The target is a pentapeptide repeat family protein from Cyanobacteriota.

Target sequence: MNTKEILSRYAAGQRDFRNMNMMAVNFRSMNLVGINLSGANLSKANLTKTNLSHANLTGAILTGATLTEANLTRTNLTDANLSGTNLNEANLRQTYLKGAILPDGIDRTMLSNRPKVPQV

Starting nanobody, numbered sequentially along its chain: QVQLQESGGGLVQAGGSLRLSCAASGRVFNIIEMGWYRQAPGKERELVATILSDGSTLYADSVRGRFTIARDNAKNTVYLQMNSLNPEDTAVYYCNALLEDRVTEEDYDYWGQGTQVTVSS

Co-folded model of the target and the binder:
Amino acid sequence: MNTKEILSRYAAGQRDFRNMNMMAVNFRSMNLVGINLSGANLSKANLTKTNLSHANLTGAILTGATLTEANLTRTNLTDANLSGTNLNEANLRQTYLKGAILPDGIDRTMLSNRPKVPQV
Amino acid sequence: QVQLQESGGGLVQAGGSLRLSCAASGRVFNIIEMGWYRQAPGKERELVATILSDGSTLYADSVRGRFTIARDNAKNTVYLQMNSLNPEDTAVYYCNALLEDRVTEEDYDYWGQGTQVTVSS
Repeated sequence: MNTKEILSRYAAGQRDFRNMNMMAVNFRSMNLVGINLSGANLSKANLTKTNLSHANLTGAILTGATLTEANLTRTNLTDANLSGTNLNEANLRQTYLKGAILPDGIDRTMLSNRPKVPQV
Repeated sequence: QVQLQESGGGLVQAGGSLRLSCAASGRVFNIIEMGWYRQAPGKERELVATILSDGSTLYADSVRGRFTIARDNAKNTVYLQMNSLNPEDTAVYYCNALLEDRVTEEDYDYWGQGTQVTVSS
């Protein structure tokens, strides 16, 4: 599935993209507020500066994805796999991280009350 | 200190309309988003509609096409126009505002006291 088709469906009001294979998708700088990507494969995706505020990423596979400067405010990342991700300057305000696998050098205490993830 | 003042709730017949407002007052600083959540008896609080500082809007699927959120930035006020109401919309509706203090990099999550919306069949 190509990026333009996904964005067209999102603009048309579709929010349900659960369990889709989106490996290596390029969503750089896209506005995907409230998108439901629960269980989606986003391995190696480019999510740089992507607005994922209020997204559902429960159980999503984000291994090796780039989330630099992504807006993850109020994003559900419960049980998500974030191993190997780049979270530099990502906004994790009010995220739900129970059960998530975090990248090396980031732990849950570093994320409390921080508006942005520190550079590693 | 920020206070959220809600208005517009009440009792309405199915098919009717209500307009909720929520004004933020006090030491209002950088507002990241403002919006509405609701909680029906026995259910968890759920997002209804929200509007972010960049103008992006998000609606719950159950209200899409019937509810419209709008923001008056000069008044720090958010409005929820609720049309074609049905009994499943009955809930306590809560205003929420998420603010950022850019100096401390802390966020502040403010909630209204809630206003009852009751839709009779």

All structures and binding effects here are predictions from modelled interfaces, with none measured.

How does a nanobody mutant carrying p.Ile32Val, p.Leu52Asp and p.Leu99Ile bind compared with its parent, the starting design? It is predicted to bind more weakly and is set aside. In the parent, Ile32 of CDR1 rests against the target's Arg93, Leu52 of CDR2 grazes the target around Val33 and Ser53, and Leu99 of CDR3 makes no steady contact. The mutant cannot be placed reliably. Shortening residue 32 or charging residue 52 could each contribute.

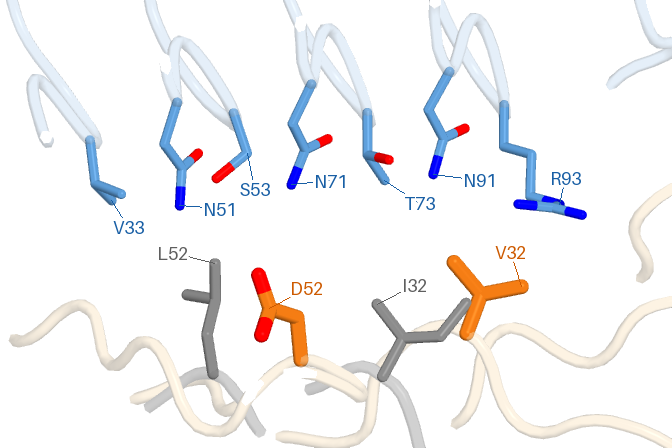
The p.Leu52Asp and p.Ile32Val sites with target Val33, Ser53 and Arg93, showing old side chains in gray, new ones in orange and target residues in blue. In every panel, a dashed line is a polar contact in that particular model; the description keeps to bonds found in a majority of the models.

Could p.Asn30Asp, p.Ile32Thr and p.Ser56Ile boost affinity? No, they likely reduce it, and the parent stays. Asn30 in CDR1 has no lasting contact, but Ile32 meets the target's Arg93, and Ser56 in CDR2 hydrogen-bonds to the target's Asn31. Isoleucine has no hydroxyl to make that bond, a plausible cost, although three simultaneous changes and an uncertain pose leave the cause open.

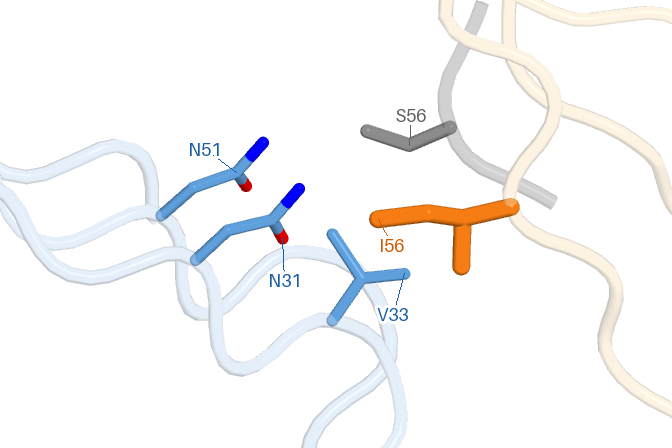
The p.Ser56Ile site with target Asn31, Val33 and Asn51.

Is p.Ser56Tyr bad news for binding? Yes, predicted binding suffers, so serine is retained. Tyrosine keeps a hydroxyl but carries it beyond a large ring, far from where serine reaches the target's Asn31. No dependable pose emerges, which suggests that this spot needs a small side chain.

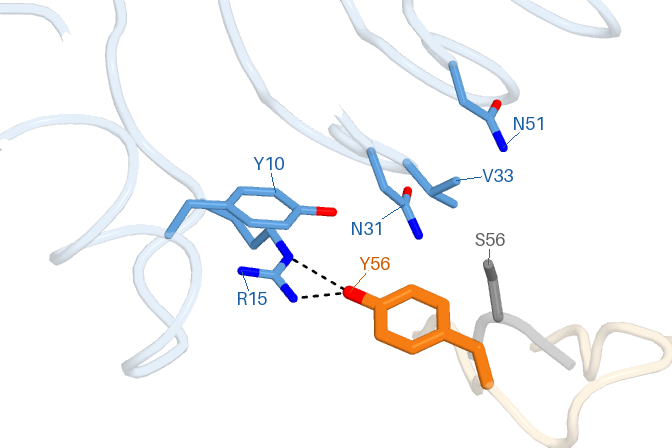
The p.Ser56Tyr site with target Arg15, Asn31 and Val33.

Should we worry that p.Glu33Arg, p.Ser56Lys and p.Asp109Glu might harm binding? Yes, it is predicted to worsen, and none is kept. The parent's Glu33 in CDR1 and Asp109 in CDR3 both form salt bridges with the target's Arg74, and Glu33 also hydrogen-bonds to the target's His54. Arginine at 33 would face a like charge, while the other mutations lengthen an acid and replace the small Ser56. Repulsion is a reasonable guess, but the mutant's placement is too uncertain to confirm it.

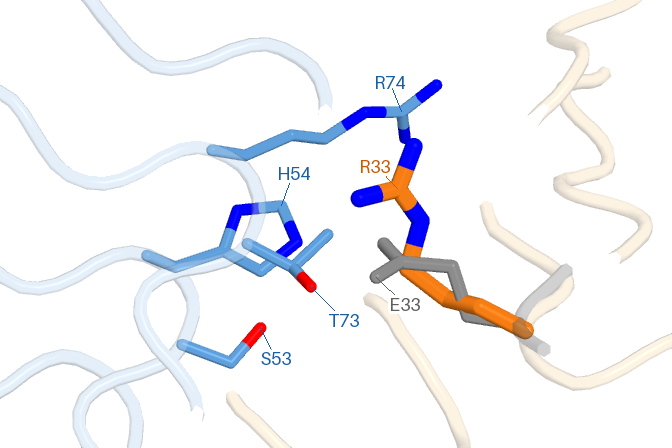
The p.Glu33Arg site overlaid on the parent's pose, with target His54 and Arg74.

How does the p.Tyr108Asp mutant compare with the parent? It is predicted to bind more tightly and becomes the new parent. Tyr108 in CDR3 has no steady partner, whereas aspartate forms a salt bridge with the target's Arg93 and both touches and hydrogen-bonds to the neighboring Gln94. The pose shifts, and the binder's Ile32, Glu100 and Asp107 stop resting against Arg93. Placing an acid by this basic patch apparently outweighs those losses.

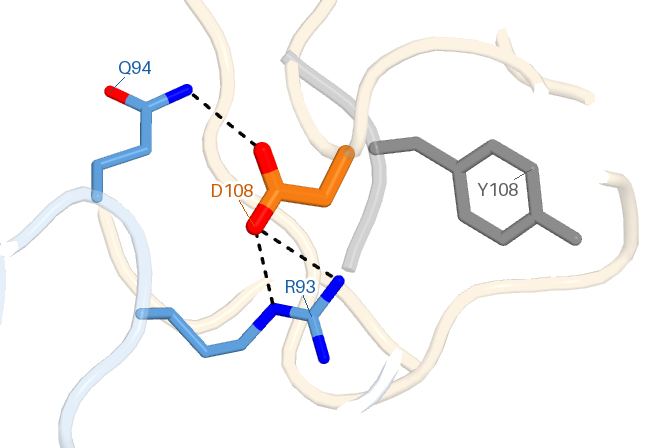
The p.Tyr108Asp site with target Arg93 and Gln94.

Could p.Asn96Gln, p.Glu100Asp and p.Asp108Phe, all in CDR3, strengthen binding? No, they likely weaken it greatly and are dropped. Phenylalanine cannot reproduce Asp108's salt bridge to the target's Arg93. Glutamine lengthens the side chain that hydrogen-bonds to the target's Arg74, and aspartate shortens residue 100, whose backbone bonds to Arg93. With no trustworthy pose, the blame cannot be divided.

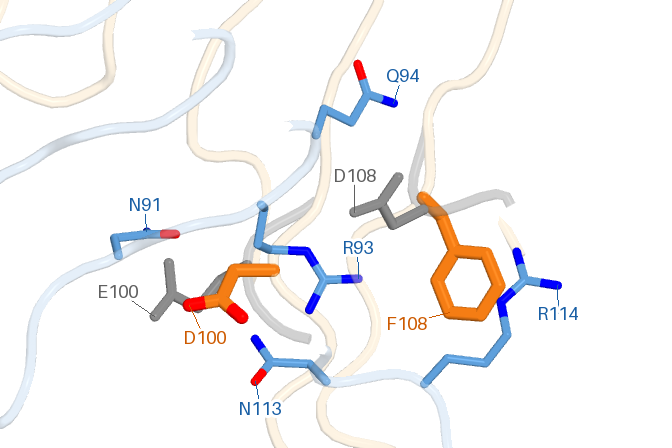
The p.Asp108Phe and p.Glu100Asp sites overlaid on the parent's pose, with target Arg93 and Gln94.

Are p.Glu33Pro, p.Leu99Val and p.Glu100Lys bad news for binding? Yes, predicted binding falls sharply, and the parent stands. Proline removes the carboxylate that engages the target's His54 and Arg74, and it constrains the CDR1 backbone. The binder's residues 99 and 100 hydrogen-bond to the target's Arg93 through their backbones, so lysine would bring positive charge near that arginine. Any of this might explain why the mutant finds no convincing fit.

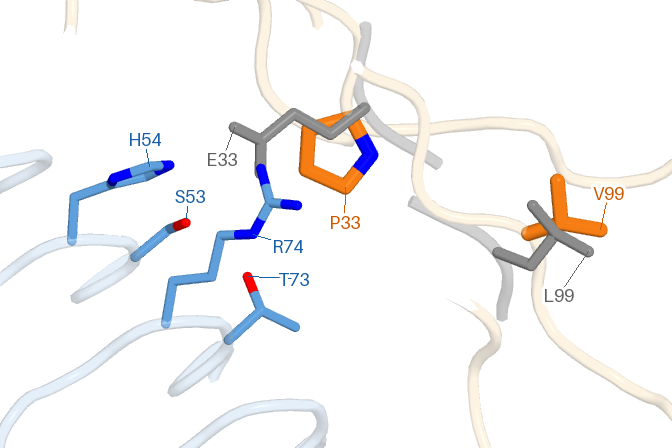
The p.Glu33Pro and p.Leu99Val sites overlaid on the parent's pose, with target His54 and Arg74.

Is there reason to fear that p.Leu58Asp will harm binding? Yes, it is predicted to become far weaker, and the mutation is discarded. Leu58 in CDR2 lies against the target's Val33, Gly34 and His54, and the mutant has no reliable pose. A carboxylate on this largely nonpolar patch would probably give up water without finding a good partner.

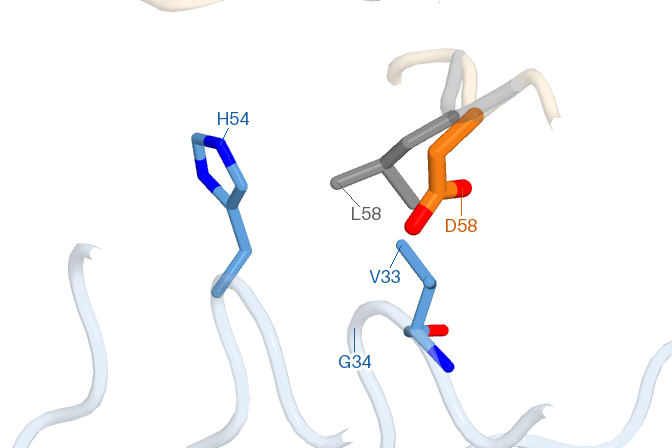
The p.Leu58Asp site overlaid on the parent's pose, with target Val33, Gly34 and His54.

How does the p.Asp109Tyr mutant bind relative to the parent? It is predicted to bind far more weakly, so aspartate stays. In the parent, Asp109 links two target residues, with a salt bridge to Arg74 and a hydrogen bond to Gln94. Tyrosine is neutral and much larger, and the mutant cannot be positioned with confidence. A compact acid seems to suit this site.

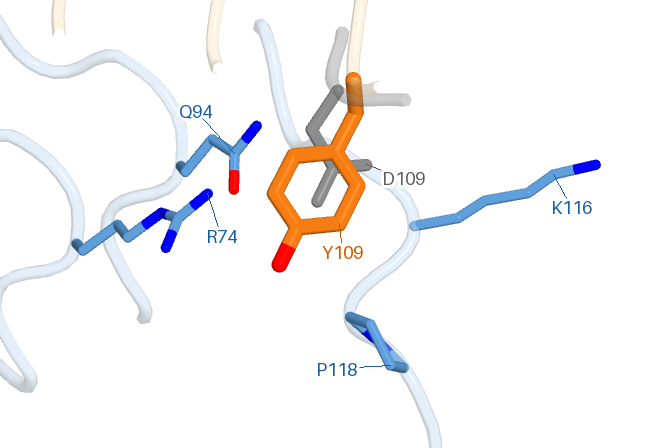
The p.Asp109Tyr site with target Arg74, Gln94 and Lys116.

Could p.Leu58Val boost affinity? Yes, it likely boosts it greatly, and this mutant becomes the parent. Valine touches the same target residues as leucine: Val33, Gly34 and His54. Elsewhere, the binder's Asp54 loses a hydrogen bond to the target's Asn51, so the contacts do not explain the gain. A shorter, stiffer side chain may fit better, provided it stays nonpolar, as the aspartate mutant suggests.

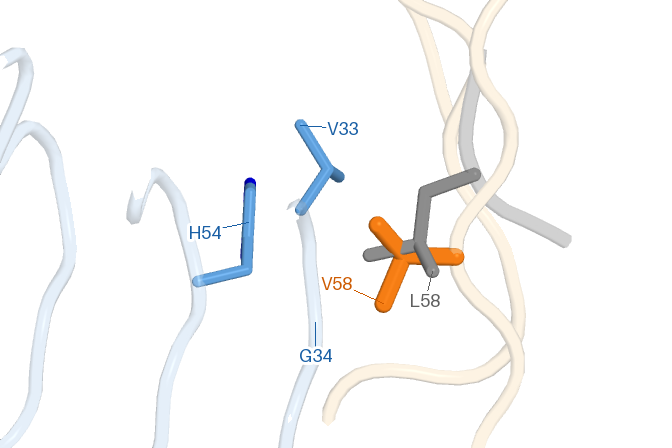
The p.Leu58Val site with target Val33, Gly34 and His54.

Do p.Leu52Ser, p.Glu106Ser and p.Asp107Leu spell trouble for binding? Yes, predicted binding suffers badly, and all are dropped. Leu52 only skims the target's Val33, Asn51 and Ser53. In CDR3, Glu106 bonds through its backbone to the target's Arg114, which Asp107 brushes. Such light contacts hardly account for so large a loss, and the mutant's pose is unresolved. Removing two acids near a basic surface may matter.

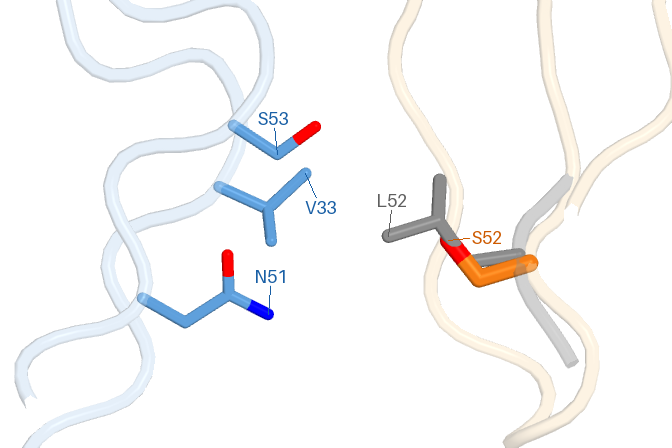
The p.Leu52Ser site overlaid on the parent's pose, with target Val33, Asn51 and Ser53.

Should we worry about combining p.Asn96Trp, p.Asp101Glu and p.Glu106Asp in CDR3? Yes, binding is predicted to worsen severely, so the parent remains. The two acid swaps preserve charge, at positions that graze the target's Arg93 and make a backbone bond to its Arg114. Tryptophan is more drastic, putting a double ring where a small amide hydrogen-bonds to the target's Arg74. It is the likeliest cause, though it is not tested alone and the mutant yields no credible pose.

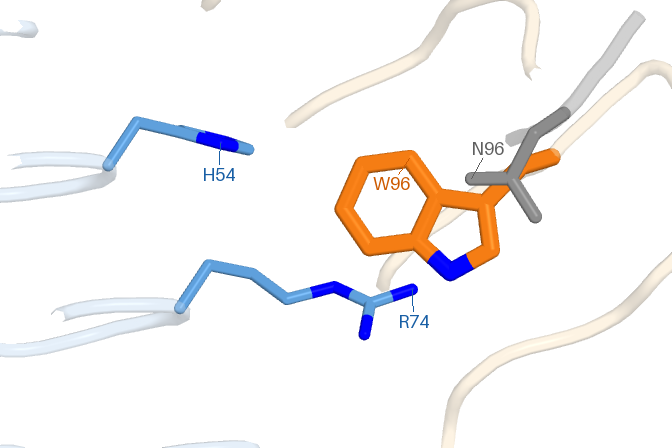
The p.Asn96Trp site with target His54 and Arg74.

How does the p.Glu105Gly mutant compare with the parent? It is predicted to bind more weakly and is not kept. Glu105 in CDR3 brushes the target's Ser112, Asn113 and Arg114, while glycine brushes only Arg114. The binder's Asp108 gains contact with the target's Arg93, and its Arg64 moves away from the like-charged target Arg15, neither of which explains a loss. Less negative charge or a floppier loop might.

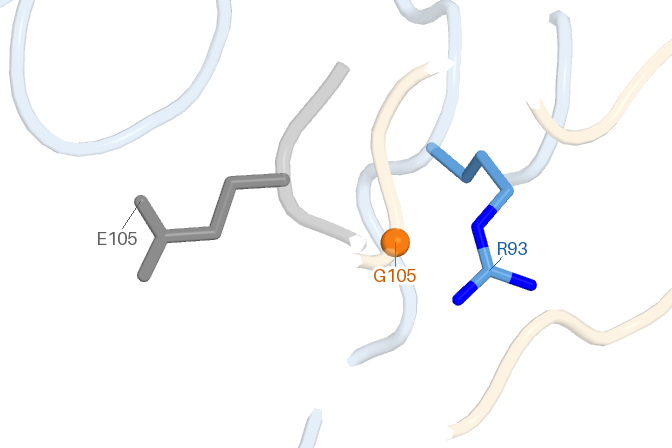
The p.Glu105Gly site with target Arg93, the parent laid onto the mutant's pose.

Could p.Phe29Ser, p.Leu98Trp and p.Arg102Lys raise affinity? Yes, they likely do, and all three pass into the new parent. Residue 29 in CDR1 has no steady contact before or after, and residue 102 in CDR3 loses a faint one with the target's Pro115. Leu98 in CDR3 touches the target's Arg74 and Arg93, and tryptophan extends this to Thr73 and Gln94. A broad ring suits the flat faces of arginines, although this mutant cannot isolate its contribution. The binder's framework Tyr37 also trades a hydrogen bond to Arg74 for contact with the target's Val117 and Pro118. Its Asp109 now touches the target's Lys116, while its Leu99 loses the backbone bond to Arg93.

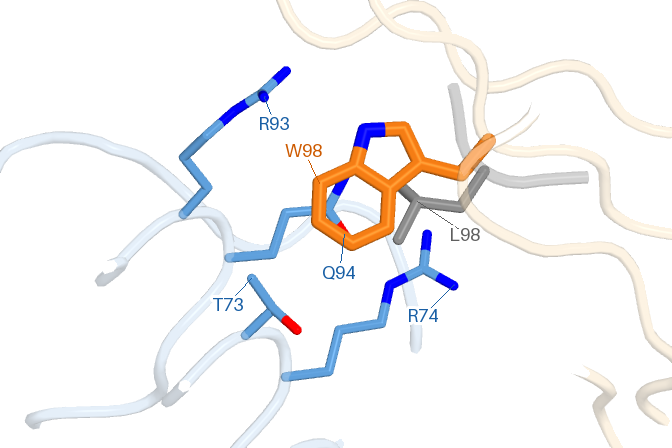
The p.Leu98Trp site with target Thr73, Arg74, Arg93 and Gln94.

Is p.Leu52Tyr bad news for binding? Yes, predicted binding drops steeply, and leucine stays. Where leucine only grazes the surface, tyrosine leans on the target's Val33 and hydrogen-bonds to its Ser53. But the pose shifts. The binder's Leu47 and Asp108 gain contacts, while its Glu33 no longer nestles against the target's His54 and Arg74, and its Tyr37 leaves the target's Val117. The ring appears to win local contacts by displacing more valuable ones.

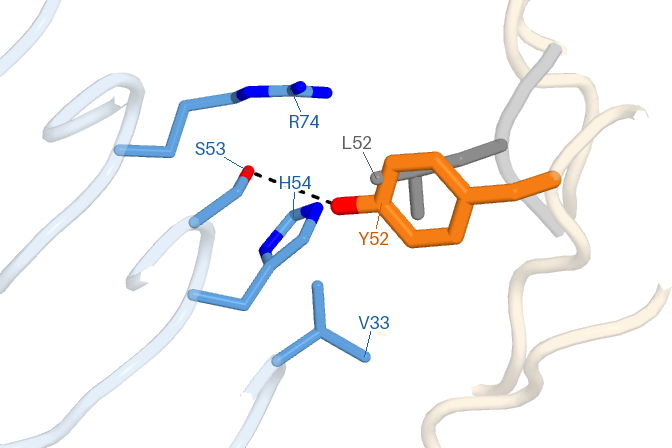
The p.Leu52Tyr site with target Val33, Ser53, His54 and Arg74.

Should we fear that p.Asn96Thr, p.Asp107Asn and p.Asp108Tyr will harm binding? Yes, it is predicted to become much weaker, and none is carried forward. Threonine loses Asn96's hydrogen bond to the target's Arg74. In this parent, Asp107 forms a salt bridge with the target's Arg93 and a backbone bond to its Lys116, whereas asparagine merely rests against Arg93. Asp108 by now only brushes Lys116, and tyrosine makes no steady contact. The binder's framework Tyr37 and Arg45 also lose their hold on the target's Val117–Pro118 stretch. Several losses probably add up.

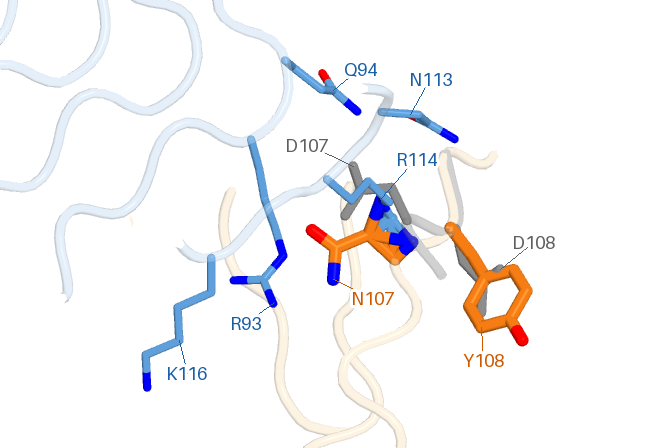
The p.Asp107Asn and p.Asp108Tyr sites with target Arg93, Gln94 and Lys116.

How does the p.Asp107Thr mutant bind compared with the parent? It is predicted to bind more weakly, so aspartate is kept. Threonine still touches the target's Arg93 but loses both the salt bridge and the backbone bond to its Lys116. The binder's Tyr37 returns from the target's Val117 and Pro118 to hydrogen-bond with Arg74, and its Asp109 loses touch with Lys116. The acid at 107 seems to help keep the target's C-terminal stretch engaged.

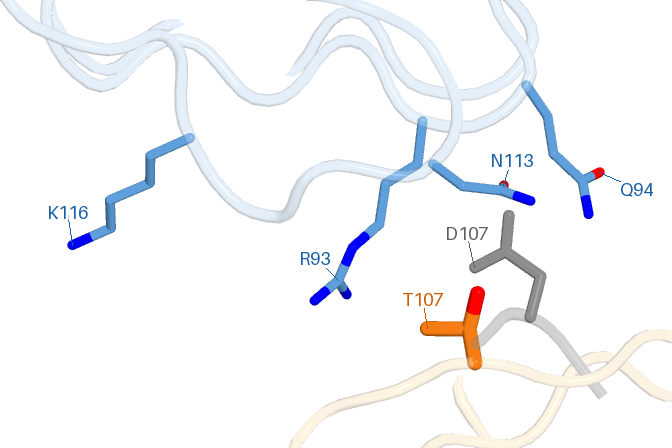
The p.Asp107Thr site with target Arg93, Gln94 and Lys116.

Could p.Asn96Gly improve affinity? No, it likely reduces it greatly, and the parent is retained. Glycine has no side chain to hydrogen-bond with the target's Arg74. The binder's Trp98 also loses contact with the target's Thr73 and Arg93, and its Arg45 with the target's Pro118. Asn96 may therefore position its neighbors as well as make a bond, consistent with the poor showing of the mutants containing glutamine, tryptophan or threonine here.

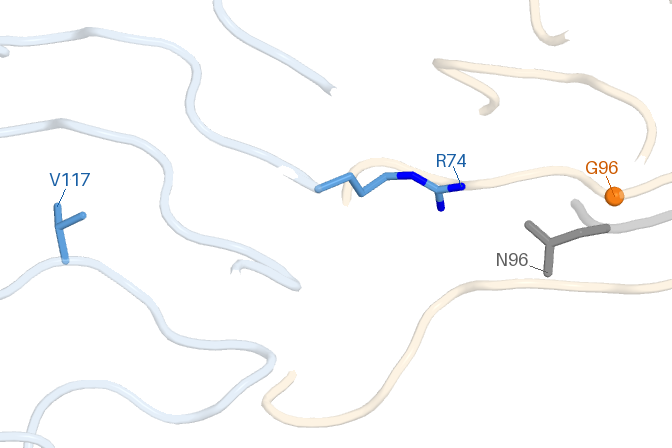
The p.Asn96Gly site with target Arg74 and Val117.

The best design overall carries p.Phe29Ser, p.Leu58Val, p.Leu98Trp, p.Arg102Lys and p.Tyr108Asp. Its interface is modelled with confidence, and it is predicted to bind far better than the starting nanobody.

Final sequence: QVQLQESGGGLVQAGGSLRLSCAASGRVSNIIEMGWYRQAPGKERELVATILSDGSTVYADSVRGRFTIARDNAKNTVYLQMNSLNPEDTAVYYCNAWLEDKVTEEDDDYWGQGTQVTVSS

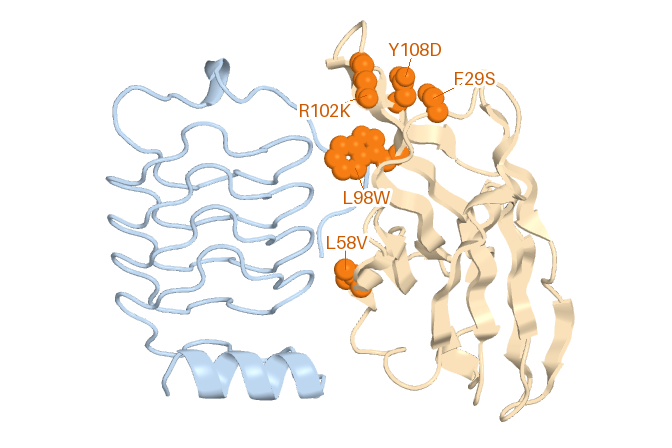
The final complex, with the target in pale blue, the binder in pale orange and side chains that differ from the start as orange spheres.

The predictions favor a binder that surrounds the target's Arg74 and Arg93 with acids. The binder's Glu33 and Asp109 pair with Arg74, supported by the small amide of Asn96, while its Glu100 and Asp107 pair with Arg93. Trp98 lies against both arginines, although its benefit is seen only alongside other mutations. Aspartate is also preferred to tyrosine at binder position 108, even though its direct contacts fade in later parents.

In CDR2, the predictions favor compact side chains: nonpolar Val58 against the target's Val33, Gly34 and His54, and Ser56 with its hydroxyl at the target's Asn31. The framework's Tyr37, Arg45 and Trp111 add contacts with the target's Val117–Pro118 stretch, though none is tested by mutation. The changes to avoid, by these predictions, are a charge like aspartate's at binder position 58, bulky rings at 52, 56 or 109, replacement of Asn96, and removal of acids facing the target's basic residues.